Ranking minibinder variants against a putative bacterial glutathione S-transferase

The target was a bacterial protein annotated as a putative glutathione S-transferase, and the sequence used may represent one domain of it. Its binding site combined a helical surface, where small hydrophobic patches lay among charged side chains, with neighbouring loops bearing aromatic and basic residues.

Target sequence: MDKFTLVIGNKAYSSWSLRPWLALRHVGASFEEEVIPLRTEGTKAAILAHNPAGKVPVLKHGALTVWDSLAICEYLAELFPAAGLWPEDPAARAVARSVSAEMHSGFLDLRRNLFMDLKQRRHDPVRRSAAADDIARVTALWSDCRARFGAGGPFLFGRFSIADCMYAPVCTRFVTWNVAMDAGARAYVEAIYALPAMRDWVAAAEAEAWVVDFDAK

Starting minibinder, 94 residues: SFRERLLAAKVRKIRKAREEFGDKNLEDFARVIKAIAMSMVRALSGDADADDADLDADDDVDDEAVKEILEEVAEELGPIDPKTSALAKKLARS

Co-folded model of the target and the binder:
Amino acid sequence: MDKFTLVIGNKAYSSWSLRPWLALRHVGASFEEEVIPLRTEGTKAAILAHNPAGKVPVLKHGALTVWDSLAICEYLAELFPAAGLWPEDPAARAVARSVSAEMHSGFLDLRRNLFMDLKQRRHDPVRRSAAADDIARVTALWSDCRARFGAGGPFLFGRFSIADCMYAPVCTRFVTWNVAMDAGARAYVEAIYALPAMRDWVAAAEAEAWVVDFDAK
Amino acid sequence: SFRERLLAAKVRKIRKAREEFGDKNLEDFARVIKAIAMSMVRALSGDADADDADLDADDDVDDEAVKEILEEVAEELGPIDPKTSALAKKLARS
Repeated sequence: MDKFTLVIGNKAYSSWSLRPWLALRHVGASFEEEVIPLRTEGTKAAILAHNPAGKVPVLKHGALTVWDSLAICEYLAELFPAAGLWPEDPAARAVARSVSAEMHSGFLDLRRNLFMDLKQRRHDPVRRSAAADDIARVTALWSDCRARFGAGGPFLFGRFSIADCMYAPVCTRFVTWNVAMDAGARAYVEAIYALPAMRDWVAAAEAEAWVVDFDAK
Repeated sequence: SFRERLLAAKVRKIRKAREEFGDKNLEDFARVIKAIAMSMVRALSGDADADDADLDADDDVDDEAVKEILEEVAEELGPIDPKTSALAKKLARS
């Protein structure tokens, strides 16, 4: 099997990079990482050298280049069908894709105000207030997925799936920004943080020397 | 229109946020108003696809667009919440 390389941004800050990284870890693939520090003068040129779309994450598999966090996850689901990256039940699988696409295309108030930062805990009631509708929507959809499809495990659709890859960065936003969580949301966030892969990512992120100042400029 | 519905939604968010901050936290409330106006400008621009951490250094929200939204918010709030309307006007001038 050809070698995988995942080109990613700083682990402390890049929510999109975490998504397919968790999927790669879940399928058990051996892969190399290439970390490009974000928000530097050289960042855009470094990304363009790997991907003409100018974005991370990028998966390299032999001569093939796949970009977009969700497209990478779908590619892995096809390559490793036994890993069960989507639910087996067609109804659950359709909803899993729907909530994954919703996270992929939306939640701008959450993403901008409560940005991913694994190096700190932050307190900003103004930012939480500005993101309040998105927080409420995420909390509701987590509850609905788990109530309807979550039997047999602690994740959104029971077993770990691409939907959890898409929402793992949201879990980090809730922790970093001290978002008030009901018992169900807290249990889900704890289940994500308990993943061995997630523990590895967090440890690596905390060890990174790069610090991004989102308030600069 | 989409823009008018979006503006109405943002005004509702501002009114709800007033309950949290009120007169005792006016500085924080002003920050929320500005954050919500910036959110509307971003939604209208269609810049949704970038990773939060991989934004261009000059990809700042258009200050003039934010001022325009703040003025529209102030007009909508004028008959309903004159104090909040005045605060939005002050922010539009800064």

All structures here were computed rather than measured, and every verdict on binding is a prediction drawn from scoring a modelled interface.

In the starting model, the binder used two helices and a loop. On helix 1, Lys10 and Lys13 formed salt bridges with target Asp109, Glu20 hydrogen-bonded to target Ser129, and Phe21 lay against target Pro125, Val126 and Ser129. On helix 2, Asp28, Arg31 and Val32 gathered around target Val126, with Arg31 also pairing with target Asp124. Further along, Ser39 hydrogen-bonded to target Asp109 and Arg42 leaned on target Arg112. The binder's aspartate-rich loop reached target Leu108 and Arg111 through Ala48, and target Phe214 through Ala53. Each mutation below was made in the binder, on the best design so far, and judged against that design.

1. Asp28→Gly, in helix 2, was expected to reduce affinity sharply. The aspartate had rested against target Val126, and with glycine the binder could no longer be placed reliably on the target. Glycine removes the side chain and makes a helix more flexible, so either effect could have been responsible. The starting design was retained.

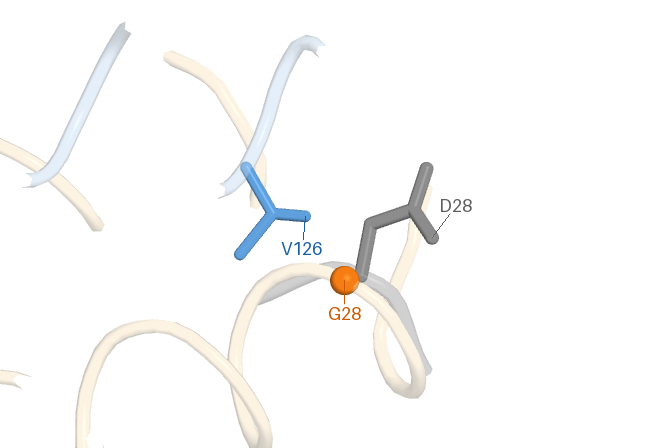
Asp28→Gly beside target Val126, with the old side chain in gray, the new residue in orange and target residues in blue. Only one of the repeated predictions is pictured each time, with dashes for its possible hydrogen bonds; a bond that most other predictions lack is treated as absent in the text.

2. Leu55→Ala, in the loop, scored about level with the starting design. Leucine had only grazed target Arg39, whereas the alanine hydrogen-bonded to it through the backbone. Elsewhere, binder Glu20 lost its hydrogen bond to target Ser129. The gain and loss may have cancelled, and Leu55 stayed.

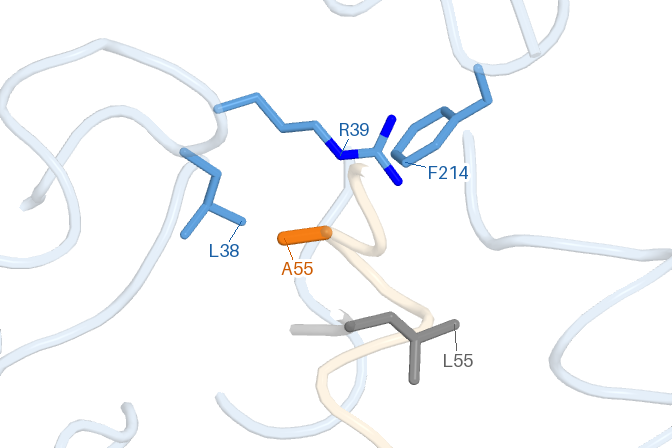
Leu55→Ala near target Leu38, Arg39 and Phe214, with the old binder laid onto the new pose.

3. Asp54→Leu, also in the loop, left the prediction essentially unchanged. The aspartate had been at the fringe of target Leu38, Ile47 and Val56. Leucine settled against Leu38 and Ile47, and binder Asp49 gained a backbone hydrogen bond to target Lys55. The hydrophobic match looked reasonable, but the added contacts brought no clear advantage, and the mutation was not kept.

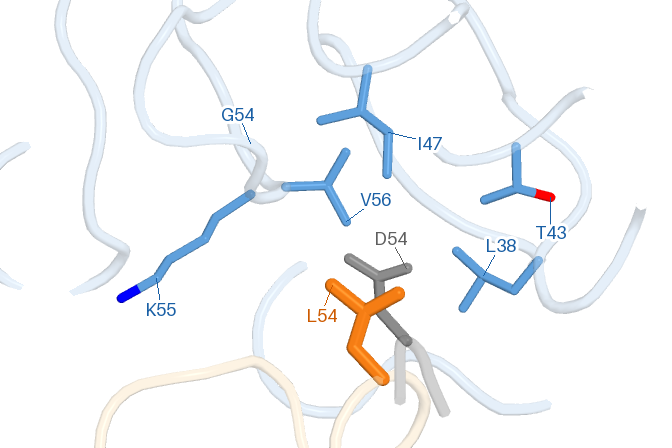
Asp54→Leu with target Leu38, Ile47, Lys55 and Val56 among the surrounding residues.

4. Ala48→Asp, in the loop, was expected neither to help nor to hurt. Both residues touched target Leu108, but the aspartate lacked alanine's backbone hydrogen bond to target Arg111. That bond apparently mattered little, or its loss was offset by placing an acid near a basic surface. Ala48 remained.

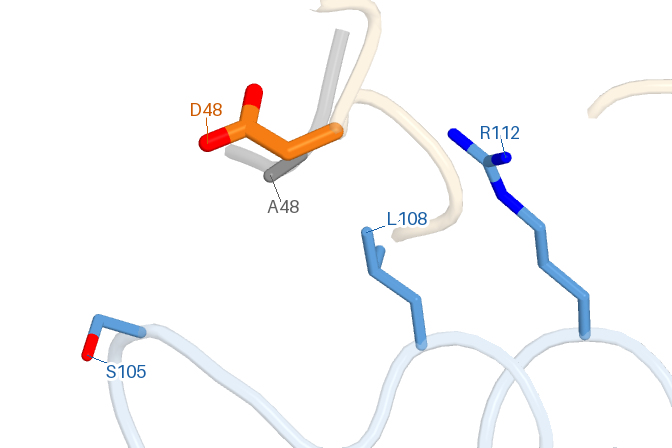
Ala48→Asp near target Ser105, Leu108 and Arg112.

5. Ala35→Leu, in helix 2, came out far ahead in the prediction. Alanine had scarcely reached target Asn113 and Ala130, while leucine fitted against target Val126, Arg127 and Ala130. Binder Val32 also gained contact with target Ala130, and binder Leu55 with target Tyr13. The larger nonpolar side chain probably filled a gap between the helices, where the aliphatic stem of an arginine can serve as a packing surface. This appeared to outweigh a new close approach between the positive charges of binder Arg31 and target Arg127. The variant became the best design so far.

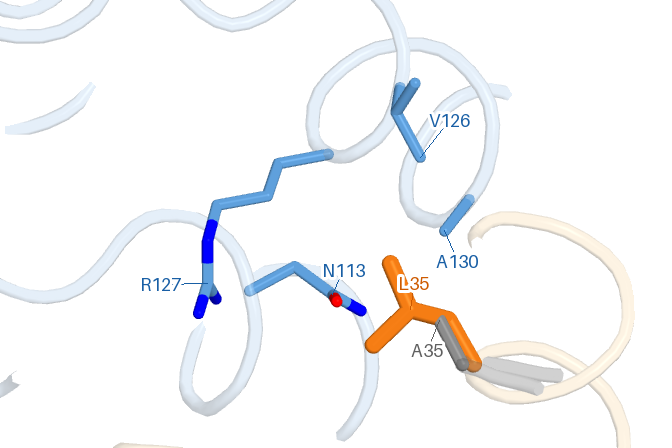
Ala35→Leu among target Asn113, Val126, Arg127 and Ala130.

6. Glu20→Asp, in helix 1, scored about the same as the Leu35 design. Glutamate had hydrogen-bonded to target Ser129, and aspartate, one methylene shorter, only brushed it. The bond was probably worth little, as is common where water can replace a polar partner. Glu20 was retained.

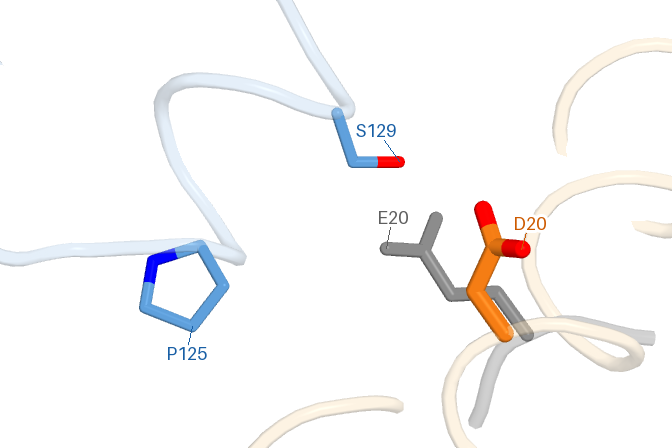
Glu20→Asp beside target Pro125 and Ser129.

7. Phe21→Arg, in helix 1, was far inferior by the score. The ring had covered target Val126 and Ser129, and the arginine variant gave no dependable binding arrangement. A flexible, charged side chain was presumably a poor substitute for an aromatic face on this patch. Phe21 stayed.

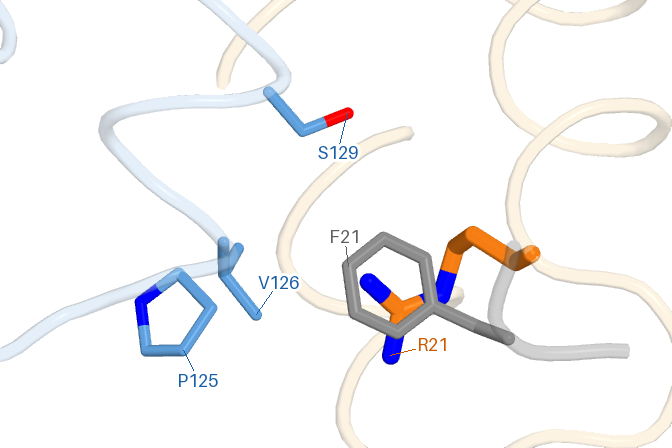
Phe21→Arg with target Pro125, Val126 and Ser129.

8. Asp59→Glu, in the loop, made no appreciable difference to predicted affinity. Both acids formed a salt bridge with target Arg39, and the longer glutamate also lay along that side chain. Meanwhile, binder Leu55 lost contact with target Tyr13. Preserving the charge pair may explain the even result, and the mutation was set aside.

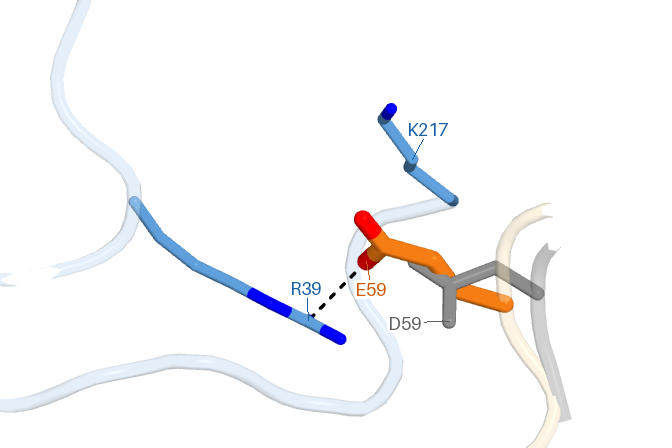
Asp59→Glu near target Arg39 and Lys217.

9. Arg42→Gly, in helix 2, scored below the best design so far. Arginine had lain against target Arg112 despite their like charges, and glycine left almost no contact there. The binder shifted, with its Asp51 meeting target Trp16 and its Leu55 leaving target Tyr13 and Phe214. The arginine's packing, or its support of the helix, seemed to be worth more than any relief from repulsion. Arg42 was kept.

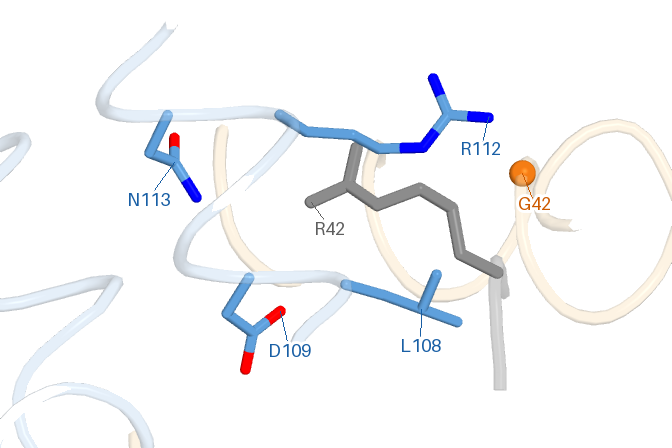
Arg42→Gly facing target Leu108, Asp109, Arg112 and Asn113.

10. Lys13→Arg, in helix 1, was expected to enhance affinity. Lysine had formed salt bridges with target Asp109 and Asp133 and a hydrogen bond to the backbone of target Ala130. Arginine kept the Asp133 bridge and bonded to the backbone of target Ser129 instead. Packing was also lost between binder Val32, Leu55 and Asp56 and target Ala130, Tyr13 and Arg111, respectively. The contacts alone did not explain the improvement, although the broad guanidinium group may have offered better bonding geometry. Arg13 was carried forward with Leu35.

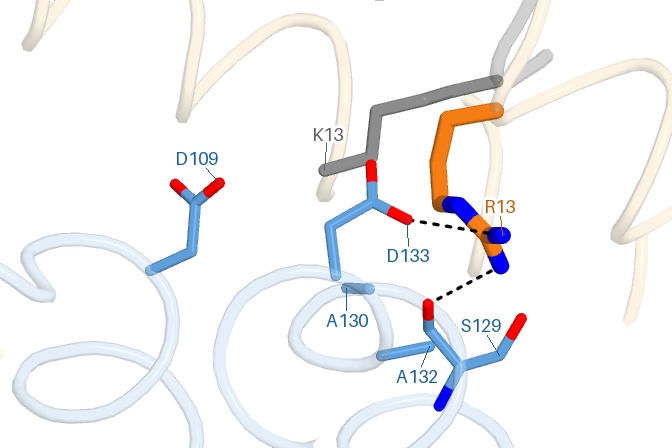
Lys13→Arg among target Asp109, Ser129, Ala130, Ala132 and Asp133.

11. Ser39→Gly, in helix 2, scored above the Arg13 design. Serine's hydrogen bond to target Asp109 disappeared, and glycine hardly touched that residue. However, binder Val32 now met target Ser129 and Ala130, and binder Leu55 regained target Tyr13. Removing the side chain may have let the helices sit together more closely, enough to repay the lost bond. Gly39 joined Arg13 and Leu35 in the best design so far.

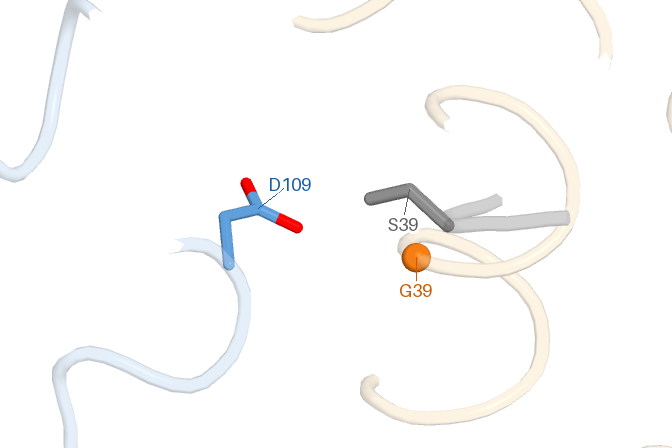
Ser39→Gly opposite target Asp109.

12. Ala50→Gly, in the loop, came out roughly even in the prediction. Alanine had made no consistent contact, while glycine formed a backbone hydrogen bond to target Arg111. Binder Arg13 picked up target Ala132 and binder Asp54 picked up target Leu38, but binder Leu55 lost target Tyr13 and Leu38. The loop seemed to have traded contacts of similar value, and Ala50 stayed.

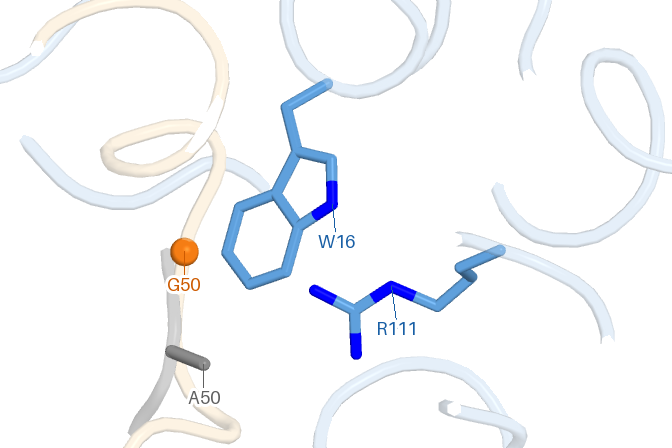
Ala50→Gly near target Trp16 and Arg111.

13. Ala48→Asp, now tested alongside Arg13, Leu35 and Gly39, was again neutral by the score. In this background, neither residue at the loop position held a lasting contact with the target, which probably accounted for the tolerance. Binder Arg13 gained packing with target Ala132, and binder Asp52 a hydrogen bond to target Ser15, without a clear benefit. The mutation was not adopted.

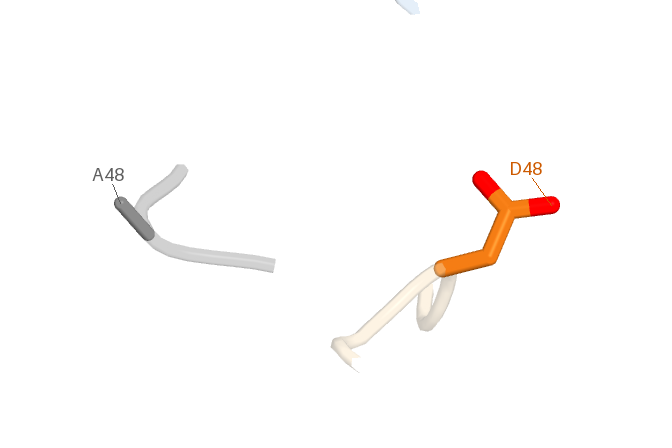
Ala48→Asp with the old binder laid onto the new pose and no target residue close enough to be drawn.

14. Ala53→Gln, in the loop, had little effect on expected affinity. Alanine had skimmed target Leu38, Ile47 and Val56, and the longer glutamine made fuller contact with Leu38. Binder Arg13 again reached target Ala132. A polar amide may have had little to gain on this hydrophobic patch, and Ala53 was retained.

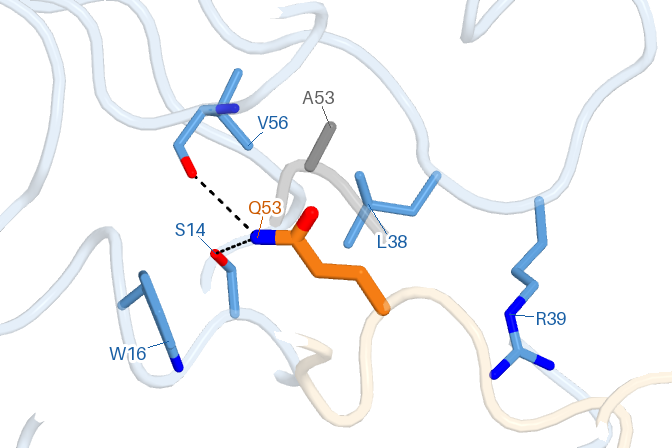
Ala53→Gln near target Ser14, Trp16, Leu38, Arg39 and Val56, with the old binder overlaid on the new pose.

15. Asp51→Asn, in the loop, scored on a par with the best design so far. Aspartate had made only glancing contact with target Lys55 and Val56. Asparagine rested against Lys55 and hydrogen-bonded to the backbone of Val56. Giving up a negative charge near the lysine may have offset these additions. Asp51 remained.

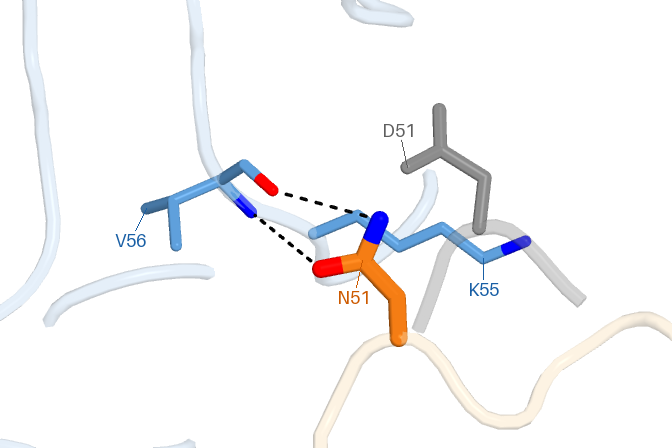
Asp51→Asn beside target Lys55 and Val56, with the old binder overlaid on the new pose.

16. Asp56→Tyr, in the loop, was neither superior nor inferior by the score. Aspartate had hydrogen-bonded to target Ser15 and Trp16 and formed salt bridges with target Arg111 and Arg173. Tyrosine exchanged that network for packing against target Phe214, and binder Leu55 lost target Tyr13. The contacts did not readily explain a tie, though the cost of stripping water from charged groups can make such a network less valuable than it looks. Asp56 was kept.

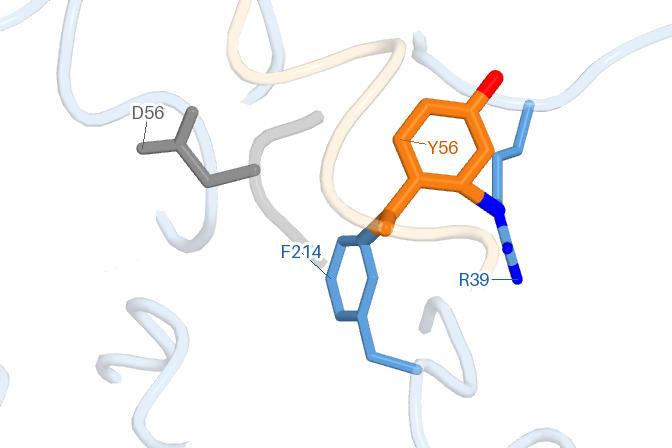
Asp56→Tyr near target Arg39 and Phe214, with the old binder laid onto the new pose.

17. Asp58→Val, in the loop, left predicted binding about where it was. Aspartate had touched target Lys217, whereas valine lay against target Phe214, and binder Leu55 again lost target Tyr13. One modest contact had apparently replaced another, and the mutation was not carried forward.

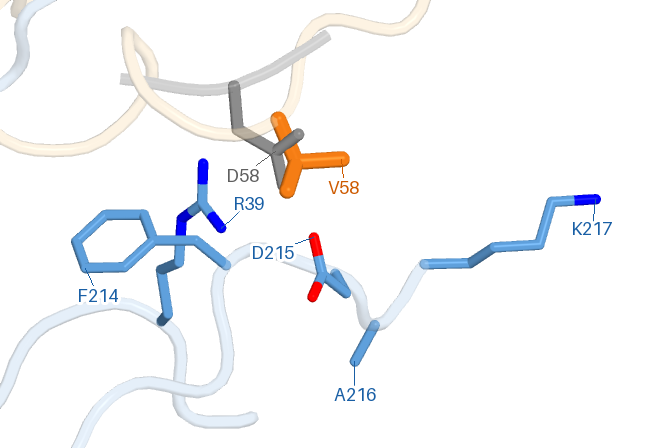
Asp58→Val with target Arg39, Phe214, Asp215, Ala216 and Lys217.

The best design overall was Lys13→Arg/Ala35→Leu/Ser39→Gly, the variant from trial 11. It came out far ahead of the starting design in the prediction, and its interface was modelled with confidence.

Final sequence: SFRERLLAAKVRRIRKAREEFGDKNLEDFARVIKLIAMGMVRALSGDADADDADLDADDDVDDEAVKEILEEVAEELGPIDPKTSALAKKLARS

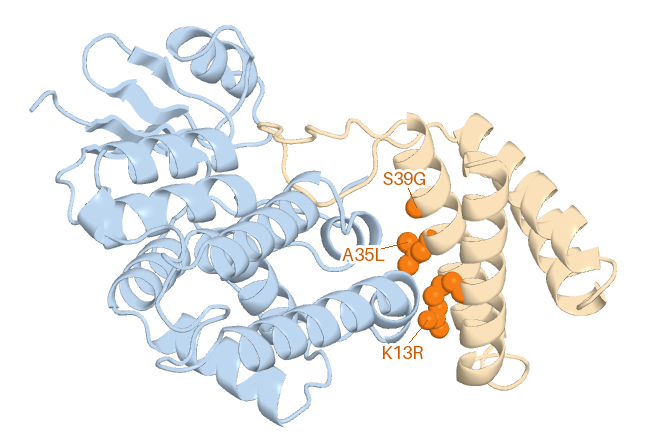
The whole final complex, with the target in pale blue, the binder in pale orange and the side chains that differ from the start as orange spheres.

Above all, the predictions favored close helical packing over target Pro125, Val126, Ser129 and Ala130. On the binder, that meant an aromatic ring at position 21 and a substantial aliphatic side chain such as leucine at 35, supported by Asp28, Val32 and Ile36. Arginine was preferred to lysine at 13, facing target Asp133, and glycine was preferred to serine at 39, facing target Asp109. Binder Lys10 and Arg31 supplied salt bridges to target Asp109 and Asp124, although they, like Val32 and Ile36, were never varied.

The changes to avoid, by these predictions, were arginine in place of binder Phe21 and glycine in place of Asp28 or Arg42. Glycine's benefit at 39 was therefore specific to that position, and a nearby like charge was not sufficient reason to strip away Arg42. In the final model, the binder's loop placed Leu55 against target Tyr13, Leu38, Arg39 and Phe214, and Asp56 against target Arg111 and Arg173, yet every loop substitution tried scored about even. The predictions thus allowed varied chemistry in the loop and rewarded a well-fitted pair of helices.